The target is a DUF5085 family protein from Listeria.

Target sequence: MKVEQSGFQFDYCLTYKRTEKTENWFLPFEDLEKIAIINDIYQTGPIFFSIKEVPGENQYREFKYYLPINEQVEIETDQDLFGCESIKVEFALKTRNIADVNLQCMQEEIIKYAKENQFEIESELYCIFLDVYNDVIFDFYAPLRNEVQK

The binder is a 124-residue nanobody (VHH) with this starting sequence: EVQLVESGGRLVRTGGSLRLSCAASGFTSNNVLIGWFRQAPGKEREVVAAIWWNIDSSWHADFVKGRFTISRDNAKNTVYLQMNSLKPEDTAVYYCAAFEINFSGGNTYTSLYWGQGTQVTVSS

In silico complex, binder last:
């Protein structure tokens, strides 16, 4: 496993927030994609998600799902689960993993690496899917805190 | 068209064994995560086990570890759930579900498909 520094930016993303069991990470994508279709929203980049620890909780995570789009949109809903926001991660530790059903192991590996090498990272980690010939690949990003990344 | 067809559910005695099958076809990519879910009467659906179609990676819920094993046979387009040491609390409708990831034009698209389910009843 190779760790490097990288970043990403999307001017507009349709977002969907969920608290889910870690093993259910793939289920909420359907809801985000349906909302985009219903609202005639044009996707402009790869769908991805973020994971954030819930204090005192081992089985559940706070997930946020991102669909890159070409313009700001207003989503009318009775709950604060959907939104539209920009995302910019200038500097992050990045690891590339063969896809695994157990995201917790991959999440723990990048966190452990950061601690062992004295990197200060944000609590929210990002996962982007890649098509690497015959394999599903997960790129994990752990954003660095600017005041300590030197 | 994607099709998921479960089979193999039946009545078995406590301590018995059963093998469920999910015939899966019609995917446009090899990047498919296939899982077994179950739903008992009055309870929420829960994931039991999952396996990637094209990667040697699988997962089993803690409540079935050591008793259930997910596996696949790509030549038969089939995912299996081997269920051993069955208990009355394993009584449920078992569903096959598939999460397909497609990459096209620099974008990622996902789709989630569900089978109709197969009933497993474990008698005391």
């Amino acid at each position: 496993m190779k760790v490097e520094q990288s970043g990403f930016q999307f001017d507009y993303c349709l977002t969907y927030k969920r608290t889910e069991k870690t093993e259910n990470w793939f289920l909420p994508f359907e809801d985000l994609e349906k909302i985009a279709i219903i609202n005639d929203i044009y996707q402009t980049g790869p769908i991805f998600f973020s994971i954030k620890e819930v204090p005192g909780e081992n089985q559940y995570r706070e997930f946020k799902y991102y669909l890159p789009i070409n313009e700001q949109v207003e989503i009318e809903t009775d709950q604060d689960l959907f939104g539209c926001e920009s995302i910019k991660v200038e500097f992050a530790l990045k690891t590339r993993n063969i896809a695994d059903v157990n995201l917790q192991c991959m999440q723990e590996e990048i966190i452990k690496y950061a601690k062992e090498n004295q990197f200060e990272i944000e609590s929210e980690l990002y996962c982007i899917f890649l098509d690497v010939y015959n394999d599903v690949i997960f790129d994990f990003y752990a954003p660095l805190r600017n005041e300590v990344q030197k | 068209e994607v099709q998921l067809v479960e089979s193999g559910g039946r009545l078995v005695r406590t301590g018995g064994s059963l093998r469920l099958s999910c015939a899966a076809s019609g995917f446009t990519s090899n990047n498919v995560l296939i899982g077994w879910f179950r739903q008992a009467p009055g309870k929420e659906r829960e994931v039991v086990a999952a396996i990637w179609w094209n990667i040697d990676s699988s997962w089993h819920a803690d409540f079935v570890k050591g008793r259930f094993t997910i596996s696949r046979d790509n030549a038969k387009n089939t995912v299996y759930l081997q269920m051993n040491s069955l208990k009355p609390e394993d009584t449920a409708v078992y569903y096959c579900a598939a999460f397909e990831i497609n990459f096209s034009g620099g974008n990622t698209y996902t789709s989630l498909y569900w089978g109709q389910g197969t009933q497993v009843t474990v008698s005391s």

The target site combines a helical face (W25, F26, L27, F29, E33), loops around Q43–I47 and A99–N102, and strand residues including F129, V136 and F138. Numbering is sequential along each chain and follows no antibody scheme. All structures and effects on binding described here come from computation rather than experiment. Each mutant is compared with its parent, the best design up to that point.

The S58P/T108S mutant is expected to be a stronger binder and becomes the parent. In CDR3, S108 gives up threonine's packing against target P46, I47 and F129, but keeps the backbone hydrogen bond to Q43 and adds a bond to the I47 backbone. Binder T110 also gains contact with target F29. In CDR2, S58 only grazes target V101, and P58 has no lasting contact. Serine may fit the target loop better, although proline could contribute by stiffening CDR2.

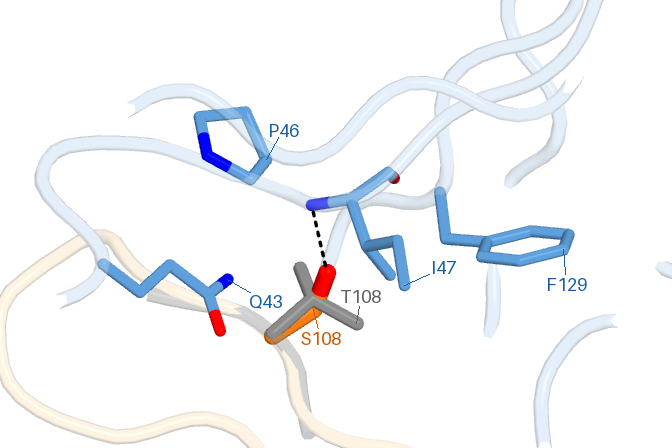
T108S is shown with target Q43, P46, I47 and F129 (old side chain gray, new orange, target blue). Here and below, any dashes link polar atoms that lie close in one sampled model; a bond that most other predictions lack is treated as absent in the text.

Combining W52Y with F99V is computed to be highly unfavorable, and the parent is kept. Binder W52 normally lies against target W25, A99, D100 and F138, while binder F99 meets the aromatic cluster of W25, F26 and F29. The mutant cannot be placed reliably, so its contacts are unknown. Shrinking both side chains plausibly removes too much hydrophobic surface.

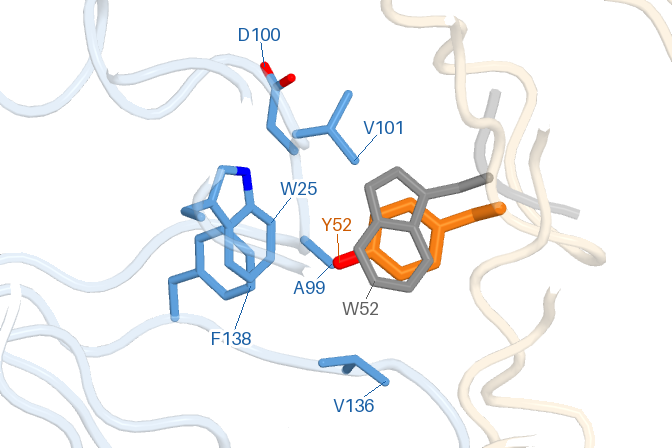
W52Y is shown with target W25, A99, D100 and F138.

The W52M/F103R mutant is expected to be a much weaker binder and is set aside. Of tryptophan's target partners, M52 retains only A99. In CDR3, F103 rests on target F129, L130 and D131, whereas R103 merely brushes D131 despite their opposite charges. Binder N107 also loses its hydrogen bonds to the target loop. Both patches seem to prefer broad rings, but the two effects cannot be separated.

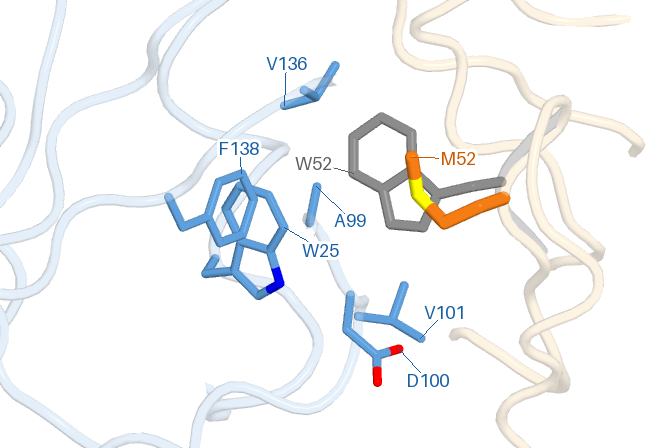
W52M appears beside target W25, A99, D100 and F138.

Together, L33P and F103L are computed to be strongly unfavorable and are not retained. In the parent, L33 of CDR1 contacts target F26 and V101, and F103 covers the target's F129–D131 strand. No dependable model of the mutant complex emerges. Proline might distort CDR1, and leucine might cover the strand less fully, but both ideas are conjecture.

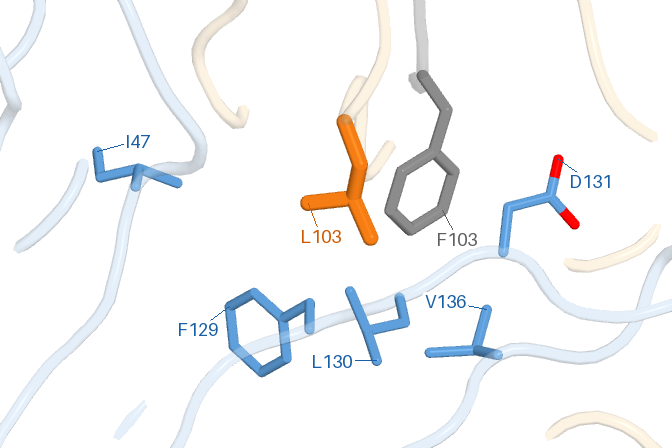
F103L, overlaid on the parent's pose, is shown with target F129, L130 and D131.

With W59L and N107S, the nanobody is expected to be a far weaker binder, so the parent stands. W59 in CDR2 spans target E23, V101 and N102, while L59 scarcely reaches V101, which also loses contact with binder L33 and A50. In CDR3, S107 keeps asparagine's interactions with target Q43 but not those with G45. Uncovering the hydrophobic V101 is a likely cost, and the missing G45 hydrogen bond may add to it.

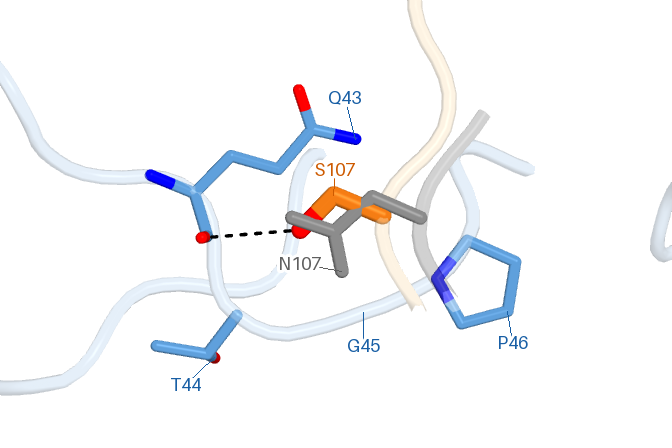
N107S is shown against target Q43, T44, G45 and P46.

The binder mutation N102I is computed to be favorable and is carried forward. Neither side chain at this CDR3 position holds a steady contact with the target, and binder N107 actually loses its packing and hydrogen bond with target Q43. The contacts therefore do not explain the gain. An effect on the loop's own conformation is possible.

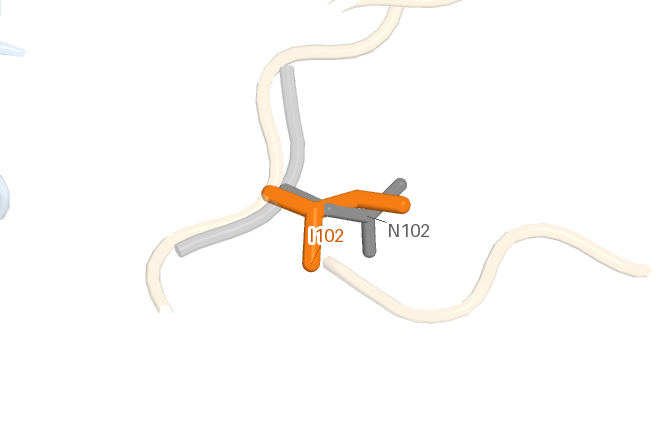
N102I is shown, with no target residue near enough to draw.

N107H is computed to be roughly neutral, leaving the parent unchanged. Asparagine packs against target G45 and hydrogen-bonds to its backbone, whereas histidine lies on T44 and G45 without that bond. Binder S108 gains a backbone-to-backbone bond with target I47, while W52 loses target V136. These gains and losses may cancel.

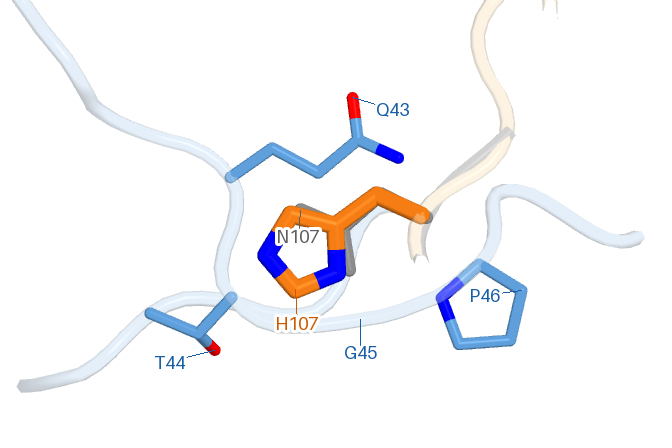
N107H appears with target Q43, T44, G45 and P46.

W52Y alone is expected to give a much weaker binder and is not adopted. Tyrosine keeps target A99 and V136 but loses W25, D100 and F138. Nearby, binder I55 shifts from target I98 to D135. This single mutation isolates position 52 and suggests that aromatic character is insufficient: the larger indole appears necessary to bridge the target's loop and neighboring strand.

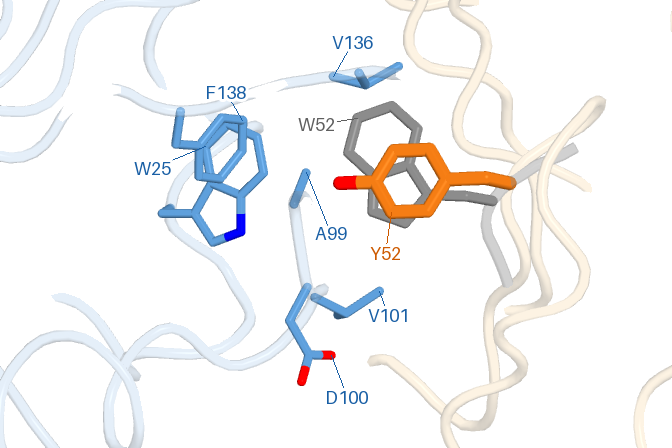
W52Y is shown among target W25, A99, D100, V136 and F138.

The S57Y/N107Y pair is computed to be unfavorable, and the parent remains. In CDR2, Y57 preserves serine's hydrogen bond to target D100 and adds packing there. Y107 spreads over target Q43, T44 and G45 but forfeits the G45 hydrogen bond. Meanwhile, binder W52 loses target W25, D100 and F138. Since position 107 tolerates histidine, crowding of W52 by Y57 is a reasonable but untested explanation.

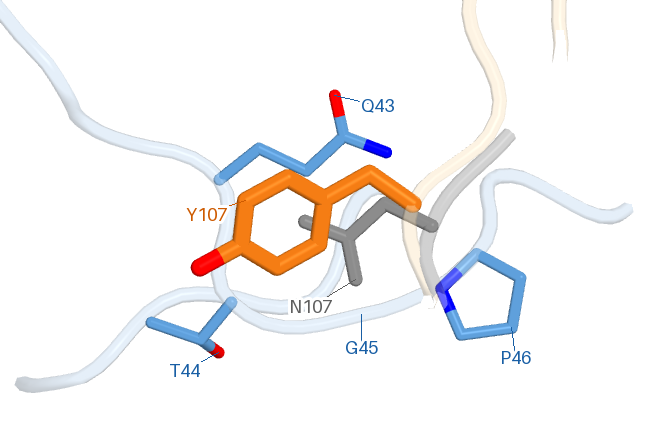
N107Y is shown beside target Q43, T44, G45 and P46.

The N54L/F99M mutant is expected to be a far weaker binder and is dropped. Binder position 54 in CDR2 only skims target N134 with either side chain. M99 reaches the same target residues as phenylalanine (W25, F26 and F29), although binder L112 loses F26. Such modest changes hardly account for the size of the effect. Flexible methionine may replace ring-to-ring packing poorly, but a cost from L54 cannot be excluded.

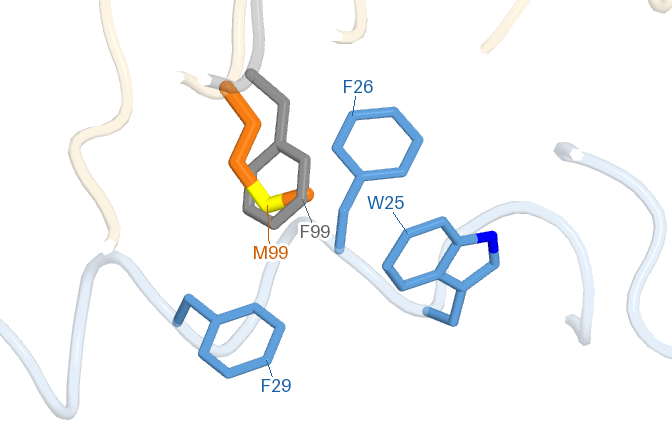
F99M is shown with target W25, F26 and F29.

Introducing W53R and Y109W is computed to be favorable, and both pass into the parent. Y109 in CDR3 contacts target Q43, whereas W109 lies against E33, I37 and L67, a partly hydrophobic surface suited to an indole. Binder S108 also gains a backbone-to-backbone bond with target I47. Position 53 in CDR2 has no persistent target contact before or after, though arginine may suit an exposed site better. Neither mutation can be credited alone.

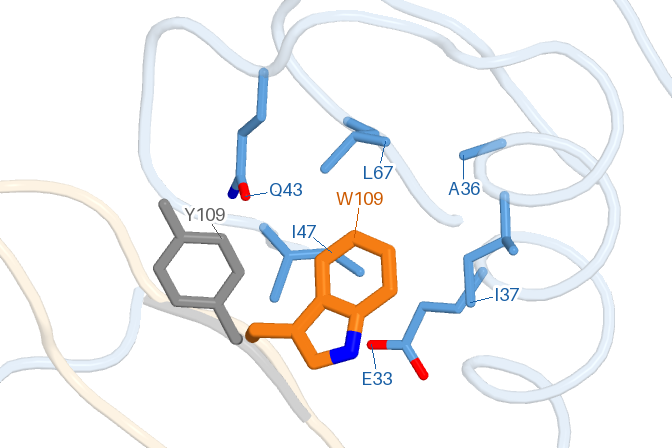
Y109W appears with target E33, I37, Q43 and L67.

A nanobody carrying W52F and F99L is expected to be a much weaker binder, and neither mutation is kept. F52 holds target A99 and D100 but no longer reaches V136 or F138. Binder L99 retains only F26 of the target's aromatic cluster. Both smaller side chains probably underfill their sites, consistent at position 52 with the result for tyrosine.

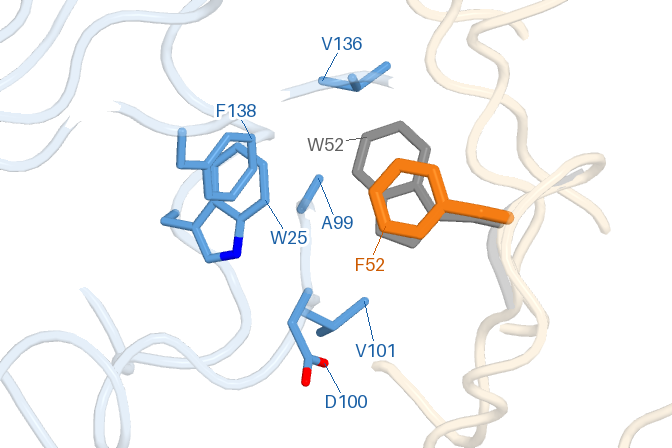
W52F is shown with target A99, D100, V136 and F138.

L33I with T110Q is computed to be highly unfavorable, so the parent is retained. I33 keeps target V101 but exchanges F26 for W25. In CDR3, T110 hydrogen-bonds to target E33 through both backbone and side chain, whereas Q110 loses those bonds and lies against F29 and I47. Binder S108 also loses its backbone pairing with I47. The longer glutamine may displace this stretch of CDR3, although isoleucine's different branching could also matter.

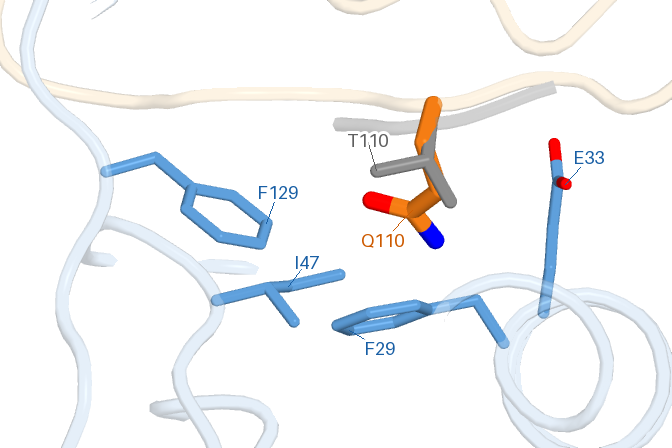
T110Q is shown among target F29, E33, I47 and F129.

The F103H mutant is expected to be a weaker binder and is not taken further. Histidine still contacts target F129, L130 and D131, and it adds a hydrogen bond to the L130 backbone. However, binder W52 loses target D100 and F138. The extra bond apparently fails to compensate for a more polar ring and looser packing elsewhere.

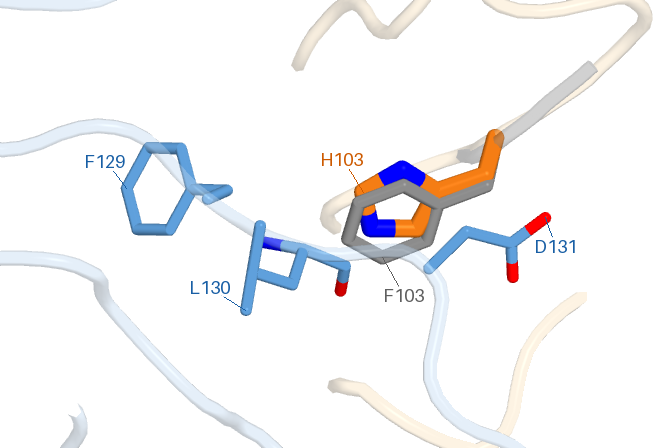
F103H appears against target F129, L130 and D131.

W109H is computed to make little difference, and the parent keeps tryptophan. Firm packing on target E33, I37 and L67 gives way to glancing contact with E33, Q43 and I47, while binder W52 gains a hydrogen bond to the target D100 backbone. Either that bond compensates or the W109 packing contributes little, which cautions against attributing the earlier gain to Y109W.

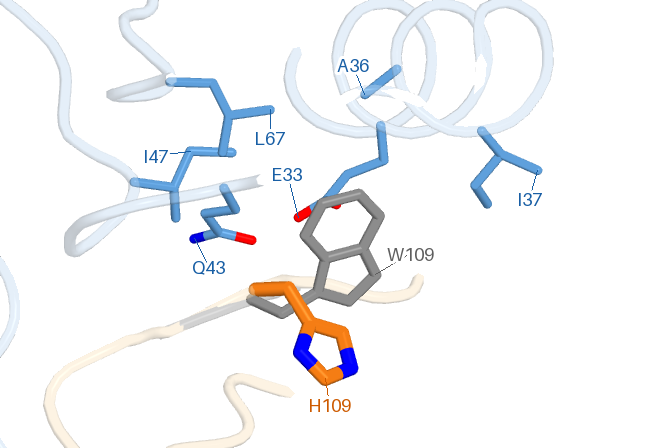
W109H is shown with target E33, I37, Q43, I47 and L67.

The S111N mutant is expected to bind about as well as the parent, which stays in place. S111 in CDR3 lightly touches target E33, and N111 makes no sustained contact, so the position appears peripheral.

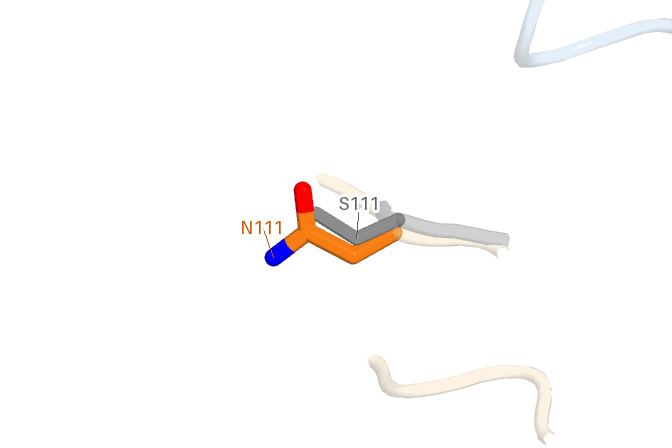
S111N is shown, with no target residue close enough to include.

The best design overall carries W53R, S58P, N102I, T108S and Y109W. Its interface is modelled with confidence, and it is expected to be a much stronger binder than the starting nanobody.

Final sequence: EVQLVESGGRLVRTGGSLRLSCAASGFTSNNVLIGWFRQAPGKEREVVAAIWRNIDSPWHADFVKGRFTISRDNAKNTVYLQMNSLKPEDTAVYYCAAFEIIFSGGNSWTSLYWGQGTQVTVSS

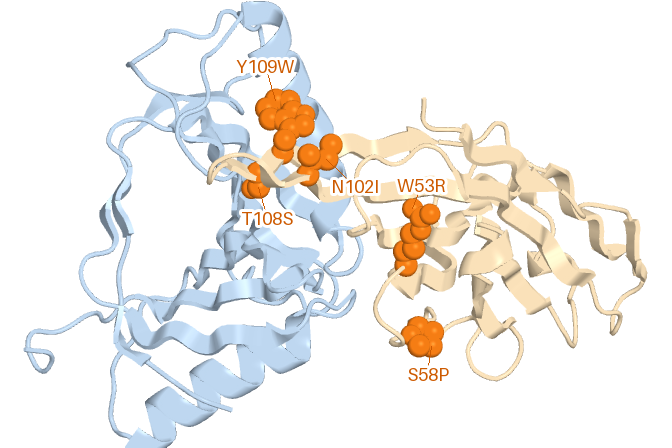
The final complex is shown with the target pale blue, the binder pale orange and the side chains that differ from the start as orange spheres.

For this target, the predictions favor large hydrophobic anchors combined with compact hydrogen-bonding residues. The clearest preferences are for binder W52, bridging target A99, D100, V136 and F138, and for a nonpolar phenylalanine at binder position 103 on the F129–D131 strand. Paired mutations lend less direct support to binder F99 in the target's aromatic cluster, L33 between target F26 and V101, and W59 over target E23 and V101. Small hydroxyl side chains appear to suit binder positions 57, 108 and 110, which bond to target D100, the I47 backbone and E33, respectively. Binder positions 107, 109 and 111 tolerate some variation. The predictions argue against shrinking the anchors, making position 103 polar, or adding bulk at 57 and 110, even when the substitution brings a new contact.